Designing a minibinder against a PaaI family thioesterase

Target sequence: MPVLMDASQLEAFLRDEFPEAQANVTVKVDAVGEGRITVRALVDQRHLRPGNIVSGPTLMWLADCGTYLLILSQIGKVAQAVTTNLNINFLRPGMAGRDLIGEARVLKMGQRLVVAEMTIYSEGLAEPIAHVTLTYSIPPRAKDGVK

Starting binder: DLYDPKQLTLNIDADEFNRKVAELPENSSTTMPAGKDLTLEIIRENGEIYQILKFKDGREYRFPPGKSFLFFLLYN

The predicted pose of the binder on its target:
């Protein structure tokens, strides 16, 4: 099935509904497809900790925001999606001067729970800087075949 | 690469988070559990929500200001 919201619609959603978040960490959607999304965070001085490396909160935000956008793209707007679990492994320092690239995929899309993962990279570098698993609680979905 | 990975696990009760944000007055703060040895401080200031993850050892992760840091959407 094609996605219910494409990259442009997802970016418009963030701009329209969460302008304060976008002003703090600008997230873009490079690609979205069935069960997968590639998101990008623009990194500047505000997102760095001492040593010129990307802060943990910035990585966590990209993972949370990108996975939420993935869910929206697959099932449409959900008003009450809540992250109930986030497990992050910080693998390597994230480098200043490069965008963050998050590659996320749905592992399981249930009626009330979605489990997903994201691997985060510094743009242009092959080794991941973080790996994240997330669980979202969503409003129960109606079975499409009977509506 | 000999860097040992570090792990952080966050657990948030969705109903508690949503209630605390909804009830939080301007210029006030509140806390809630965020997992083992983790506390989330939630602050409302100038109509913005700030979140600070507090570790037992005194470290803090401060998130950028915004409507919500962890994407807990409250559409009313």
């Amino acid at each position: 099935m094609p996605v219910l919201m494409d990259a442009s619609q997802l970016e418009a959603f963030l701009r329209d509904e969460f302008p304060e978040a976008q002003a703090n960490v600008t997230v873009k959607v490079d690609a979205v497809g069935e069960g997968r999304i590639t998101v990008r965070a623009l990194v500047d001085q505000r997102h760095l900790r001492p040593g010129n490396i990307v802060s943990g909160p910035t990585l966590m935000w990209l993972a949370d925001c990108g996975t939420y956008l993935l869910i929206l793209s697959q099932i449409g707007k959900v008003a009450q999606a809540v992250t109930t679990n986030l497990n992050i492994n910080f693998l390597r320092p994230g480098m200043a001067g490069r965008d963050l690239i998050g590659e996320a995929r749905v592992l399981k899309m249930g009626q009330r729970l979605v489990v997903a993962e994201m691997t985060i990279y510094s743009e242009g570098l092959a080794e991941p800087i973080a790996h994240v698993t997330l669980t979202y609680s969503i409003p129960p979905r109606a079975k499409d075949g009977v509506k | 690469d000999l860097y040992d990975p570090k792990q952080l696990t966050l657990n948030i009760d969705a109903d508690e988070f949503n209630r605390k944000v909804a009830e939080l007055p301007e210029n006030s703060s509140t806390t809630m559990p965020a997992g083992k040895d983790l506390t989330l401080e939630i602050i409302r200031e100038n109509g913005e929500i700030y979140q600070i993850l507090k570790f037992k050892d005194g470290r803090e992760y401060r998130f950028p200001p915004g409507k919500s840091f962890l994407f807990f959407l409250l559409y009313n």

All structures and outcomes here are computed predictions, and none has been measured experimentally.

1. Problem: How would you describe the impact of Lys6Glu, Leu10Asp, Ile12Val and Ala14Thr on binding? The binder's Lys6, Leu10 and Ile12 pair backbones with target Phe90, Leu86 and Thr84, while its Ala14 rests against target Val82.

Solution: Strongly negative, most likely. No reliable pose emerges. A charge beside the target's nonpolar Leu86 may contribute, though the changes cannot be separated.

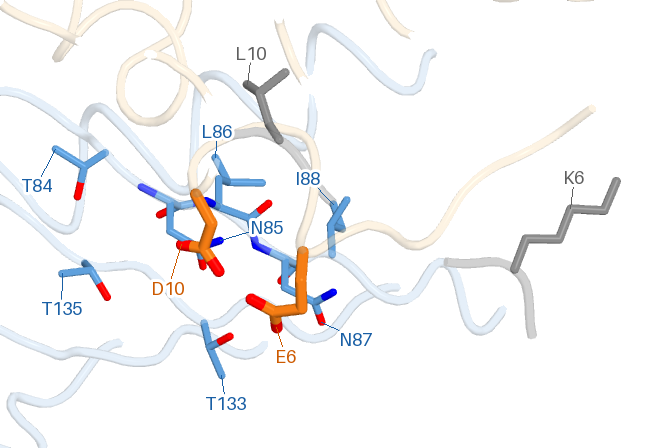
Lys6Glu and Leu10Asp laid onto the earlier pose near target Thr84 to Ile88, with old side chains gray, new ones orange and target residues blue. The close-ups each come from a single predicted structure, whose polar contacts are dashed; the text follows the consensus of the predictions, so the two can differ.

2. Problem: Predict the outcome of Leu8Phe on complex formation. Leu8, in the binder's first strand, lies against target Met60 and Ile88.

Solution: Complex formation is predicted to be unaffected. The pose shifts, but phenylalanine keeps both contacts and the backbone hydrogen bond to Ile88, suggesting room for a larger side chain.

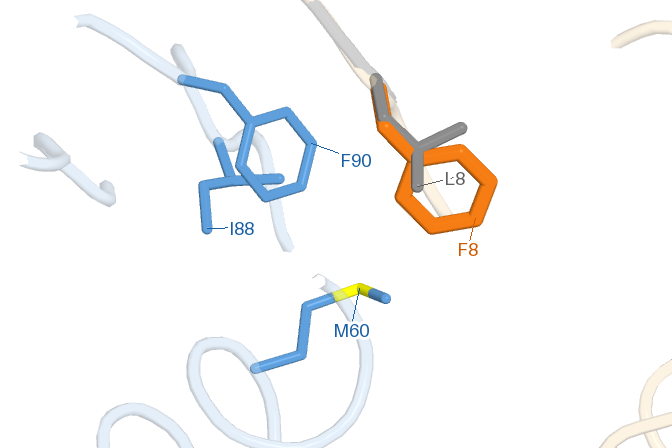
Leu8Phe beside target Met60, Ile88 and Phe90.

3. Problem: Explain briefly how Leu10Trp, Glu48His, Pro65Ser and Tyr75Val change binding. Leu10 pairs with target Leu86, Pro65 grazes target Glu20, and the other two lack lasting contacts.

Solution: They are predicted to leave binding as is. In a shifted pose, Trp10 keeps the pairing and leans on target Thr83 and Leu86, so hydrophobic bulk seems tolerated here.

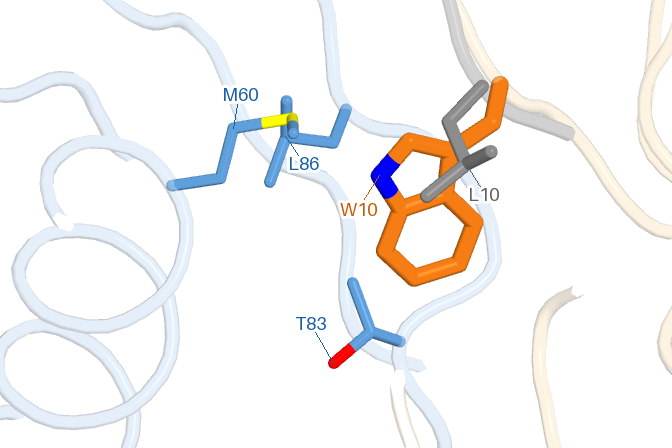
Leu10Trp beside target Met60, Thr83 and Leu86.

4. Problem: Pick the word for the Leu10Asn variant's binding: stronger or weaker? Only the strand residue paired with target Leu86 changes.

Solution: Weaker, by prediction, with no dependable pose. Asparagine is polar and a poor strand former, which may unsettle the pairing.

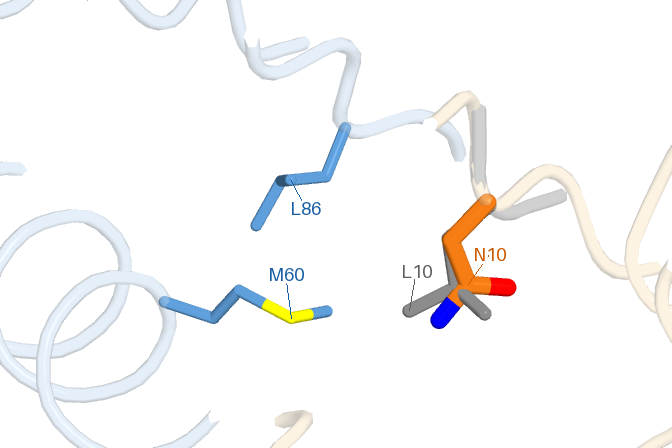
Leu10Asn beside target Met60 and Leu86.

5. Problem: Could you tell me whether Tyr3His, Phe63Leu, Phe72Arg and Leu74Phe improve affinity? Of the old residues, only Tyr3 steadily touches the target, at Leu91 and Arg92.

Solution: No, predicted affinity is steady. His3 loses those contacts while Arg72 meets target Val82, perhaps compensating. The starting binder remains the best design so far.

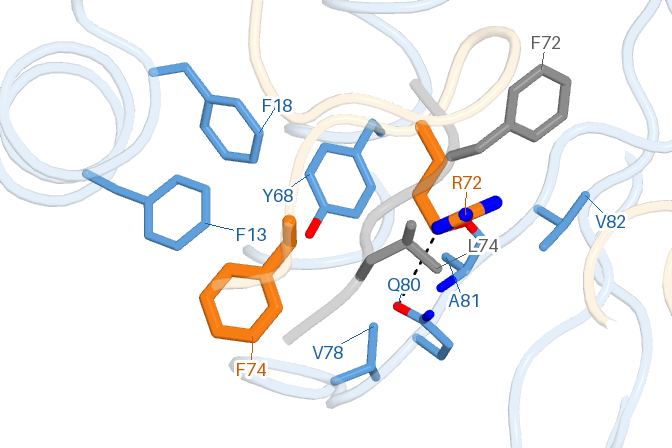
Phe72Arg and Leu74Phe near target Phe18, Gln80 and Val82.

6. Problem: How would you describe the impact of Glu48Arg? Glu48, in the binder's fourth strand, has no lasting target contact.

Solution: Positive, most likely, and the change is carried forward. Arg48 forms a salt bridge with target Glu20, so the predicted gain plausibly comes from turning charge repulsion into attraction.

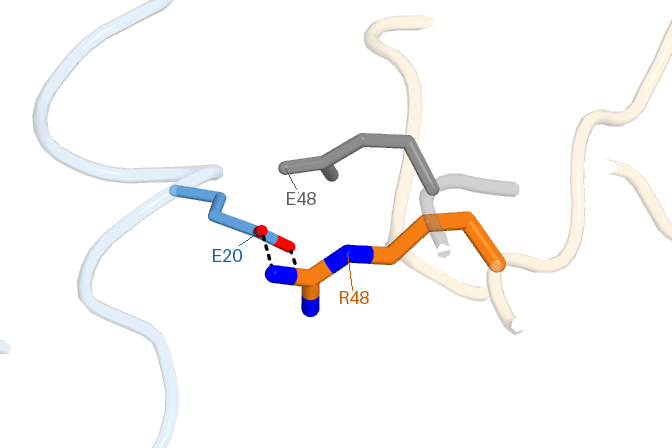
Glu48Arg beside target Glu20.

7. Problem: Predict the outcome of the loop changes Asp4Gln, Pro64Ala, Ser68Asn and Leu70Phe. Asp4 has no steady partner, Pro64 meets target Asn24, Ser68 skims target Trp61 and Asp64, and Leu70 meets target Thr83.

Solution: Complex formation is predicted to be favoured, making this the best design so far. The new residues touch the target lightly at most, so their contacts do not explain the gain.

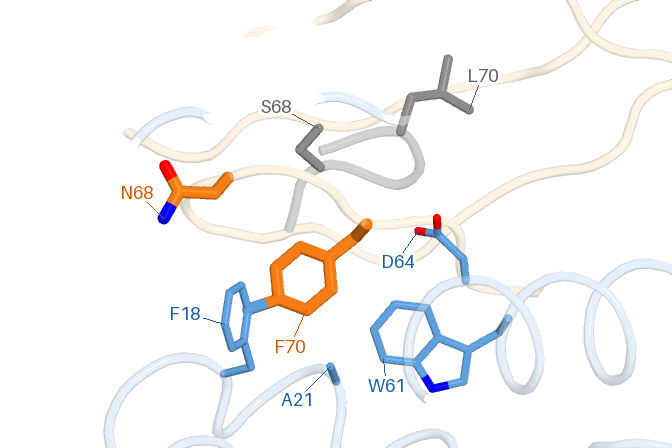
Leu70Phe and Ser68Asn near target Phe18, Trp61 and Asp64, with the old binder laid onto the new pose.

8. Problem: Explain briefly how Leu8Ser, Leu10Met, Phe69Val and Tyr75Trp change binding. The leucines cover target Met60, Ile88 and Leu86; binder Phe69 makes only glancing contacts, and Tyr75 no steady ones.

Solution: They erode predicted binding. The pose shifts, and Ser8 keeps its backbone bond but loses the packing against target Met60 and Ile88. That may outweigh Val69's new contacts with target Phe18 and Tyr68.

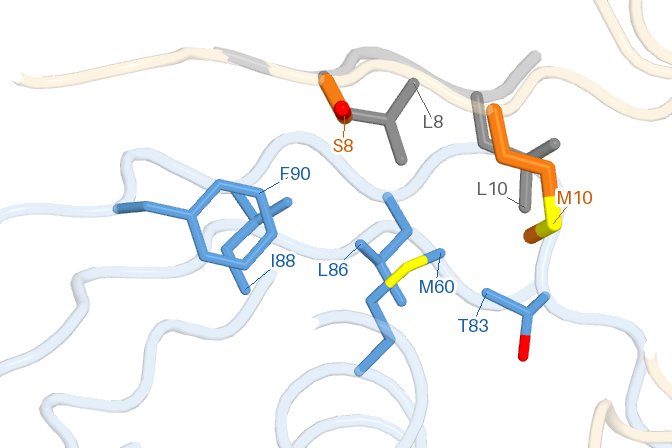
Leu10Met and Leu8Ser near target Met60, Leu86 and Ile88.

9. Problem: Is binding stronger or weaker with Leu8Phe, Asn68Arg, Phe70His and Tyr75Phe? Leu8 sits against target Met60 and Ile88, while the three loop residues make little or no contact.

Solution: Neither; it is predicted to be about equal. Phe8 preserves leucine's contacts in a shifted pose. Arg68 gains a salt bridge to target Glu17 and Phe75 reaches target Val25, without evident net benefit.

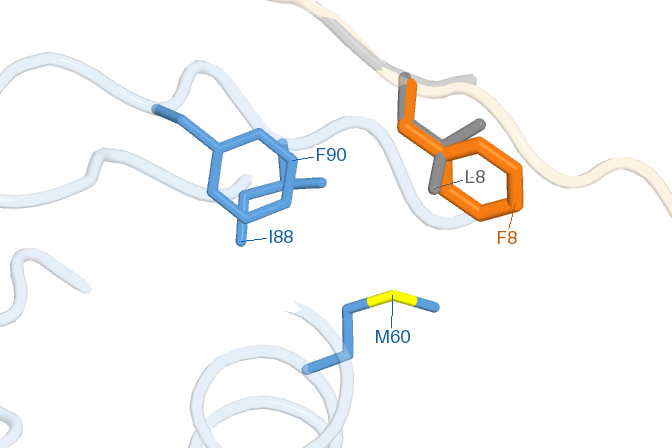
Leu8Phe near target Met60, Ile88 and Phe90.

10. Problem: Could you tell me whether Phe69Trp improves affinity? This loop residue brushes target Trp61, Asp64 and Val82.

Solution: No, modelled affinity holds steady. The pose moves, and Trp69 settles against target Phe13, Phe18, Val78 and Ala79, hydrogen bonding to target Glu17. More contact need not mean a better design.

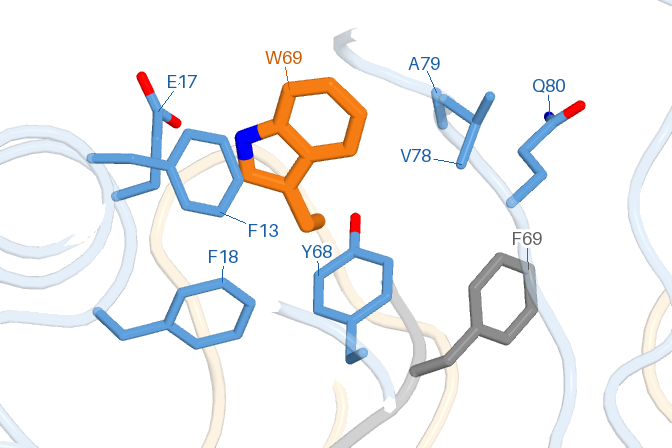
Phe69Trp near target Phe13, Glu17 and Phe18, with the old binder laid onto the new pose.

11. Problem: How would you describe the impact of Asn11Met, Ile12Asn, Lys67Arg and Leu73Val? Asn11 hydrogen bonds to target Asn85, Ile12 pairs with target Thr84, Lys67 grazes target Glu17 and Phe18, and Leu73 meets target Val25.

Solution: Negative, the prediction suggests. Asn12 keeps the pairing, but the bonds from binder positions 10 and 11 to target Asn85 disappear, as does the Val25 contact. Either loss could matter.

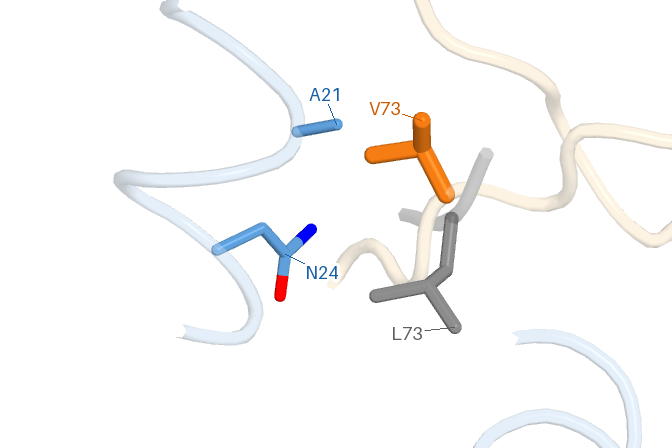
Leu73Val near target Ala21 and Asn24, with the old binder laid onto the new pose.

12. Problem: Predict the outcome of Leu8Arg, Leu10Phe, Phe69Ala and Phe71Leu. The leucines contact target Met60, Ile88 and Leu86, and both phenylalanines skim target Trp61 and Asp64.

Solution: Complex formation is predicted to be unaffected. Despite a shifted pose, Arg8 still reaches target Met60, and Phe10 covers target Thr83 and Leu86. Arginine's long hydrocarbon stem may partly stand in for leucine.

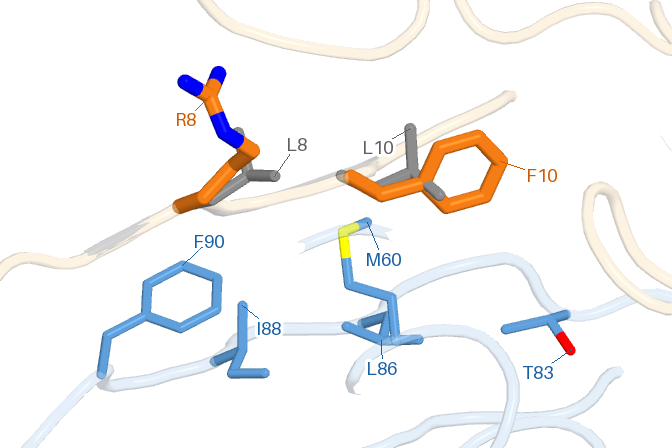
Leu8Arg and Leu10Phe near target Met60, Thr83 and Leu86.

13. Problem: Explain briefly how Pro5Ser, Lys6Ile, Leu8Ala and Phe70Asp change binding. Pro5 brushes target Phe90, Lys6 pairs with it, Leu8 meets target Met60 and Ile88, and Phe70 grazes target Trp61 and Asp64.

Solution: They sharply erode predicted binding. The pose shifts, Ile6 loses its backbone bond and Ala8 its packing, probably loosening the strand. Asp70's new backbone bonds to target Ala79 and Ala81 apparently cannot compensate.

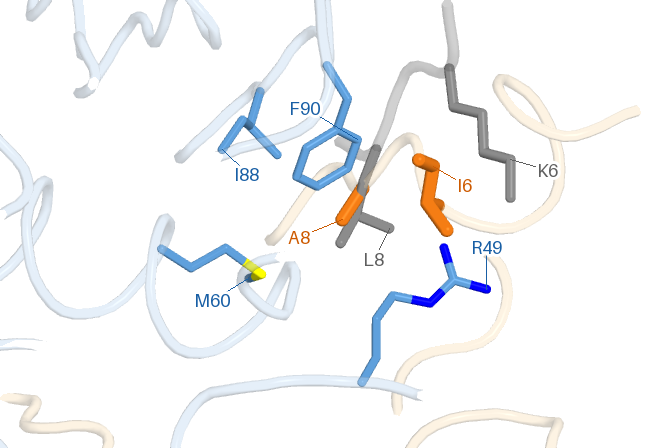
Leu8Ala and Lys6Ile near target Met60, Ile88 and Phe90.

14. Problem: Is binding stronger or weaker with Leu10Phe, Ile12Thr, Phe72Trp and Tyr75Ala? The strand residues pair with target Leu86 and Thr84, Phe72 skims target Trp61, and binder Tyr75 has no steady partner.

Solution: Weaker, as modelled, although Trp72 reaches target Met60 and Leu86. The cost may lie elsewhere: binder Asn11 releases target Asn85, and binder Tyr61 leaves target Met60.

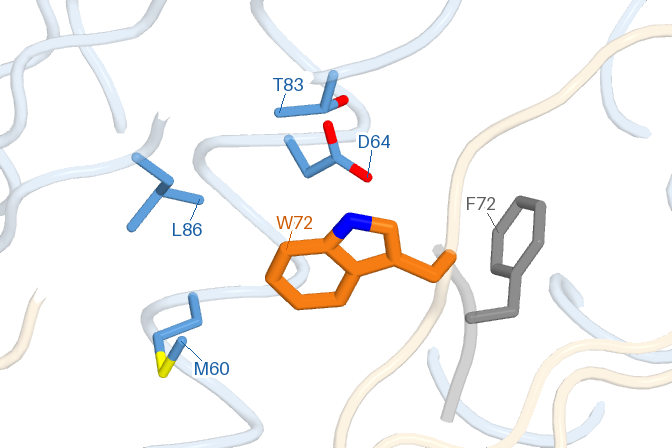
Phe72Trp near target Met60, Asp64 and Leu86, with the old binder laid onto the new pose.

15. Problem: Could you tell me whether Leu8Val, Asn11Asp, Phe69Arg and Tyr75Trp improve affinity? Leu8 meets target Met60 and Ile88, Asn11 bonds to target Asn85, and the two loop residues make little or no contact.

Solution: No, predicted affinity drops. Arg69 finds target Phe18 and Gln80, but Val8 trades leucine's packing for target Phe90 and Asp11 loses the hydrogen bond. These strand losses are plausible causes.

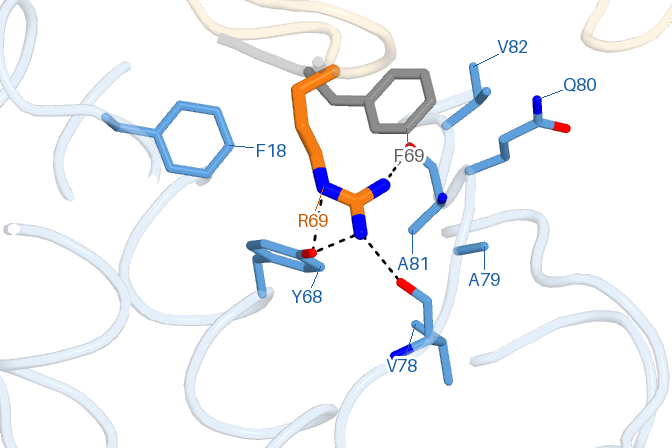
Phe69Arg near target Phe18, Tyr68 and Gln80.

16. Problem: How would you describe the impact of Tyr61Leu? Tyr61, in the binder's fifth strand, rests on target Pro57 and Met60.

Solution: Negative, according to the prediction. Leu61 retains only the Pro57 contact, suggesting that the ring's reach to Met60 matters.

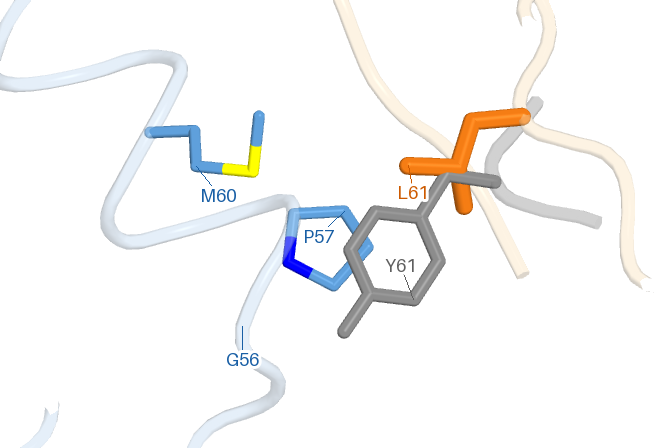
Tyr61Leu beside target Gly56, Pro57 and Met60.

17. Problem: Predict the outcome of Gln4Tyr, Arg48Leu, Ala64Pro and Phe70Leu. Gln4 lacks a steady partner, Arg48 forms the salt bridge with target Glu20, Ala64 grazes target Asn24, and Phe70 skims target Trp61 and Asp64.

Solution: Complex formation is predicted to be favoured, and all four changes are kept. In a shifted pose, Tyr4 nestles among target Ile53, Gly56, Leu59, Phe90 and Pro93, hydrogen bonding to the backbone of target Val54 and Gly94. The restored Pro64 meets target Ala21, Asn24 and Trp61. Leu48 touches target Glu20 without a salt bridge, and Leu70 makes only light contact. Tyrosine's ring and hydroxyl seem well suited to their pocket, but no variant isolates their contribution.

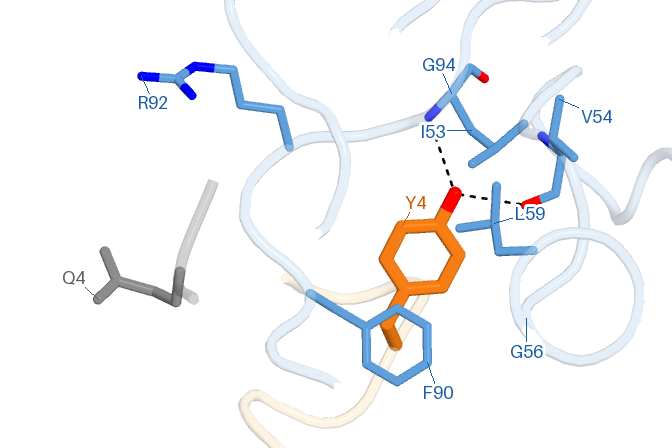
Gln4Tyr among target Ile53, Val54, Leu59, Phe90 and Gly94, with the old binder laid onto the new pose.

This last variant is the best overall and is predicted to bind far better than the start, from which it differs by Asp4Tyr, Glu48Leu and Ser68Asn.

Final binder: DLYYPKQLTLNIDADEFNRKVAELPENSSTTMPAGKDLTLEIIRENGLIYQILKFKDGREYRFPPGKNFLFFLLYN

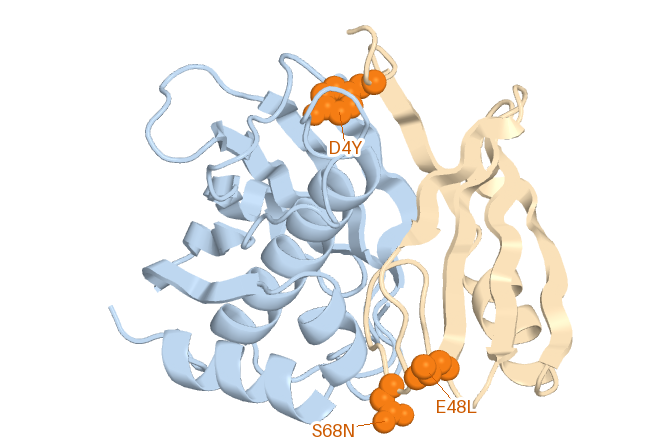
The final complex, with the target pale blue, the binder pale orange and side chains that differ from the start as orange spheres.

The predictions favour a binder whose residues 6 to 12 pair along target Thr84 to Phe90. Binder position 8 appears to need enough length to reach target Met60: leucine, phenylalanine and arginine manage it, whereas serine, alanine and valine occur only in poorer variants, alongside other changes. Position 10 suits a large hydrophobic residue, and position 11 an asparagine bonded to target Asn85.

Around that strand, the predictions favour Tyr61 on target Pro57 and Met60 and, as part of a group, Tyr4 in its pocket and Pro64 against the target's helices. Binder Phe71 and Phe72 add packing around target Asp64 in the final pose. Facing target Glu20, position 48 does better with arginine than glutamate, and leucine serves in the final design. The things to avoid are asparagine or aspartate at binder position 10, shorter side chains at 8 or 61, an acid at 48, and trading strand contacts for extra loop contacts.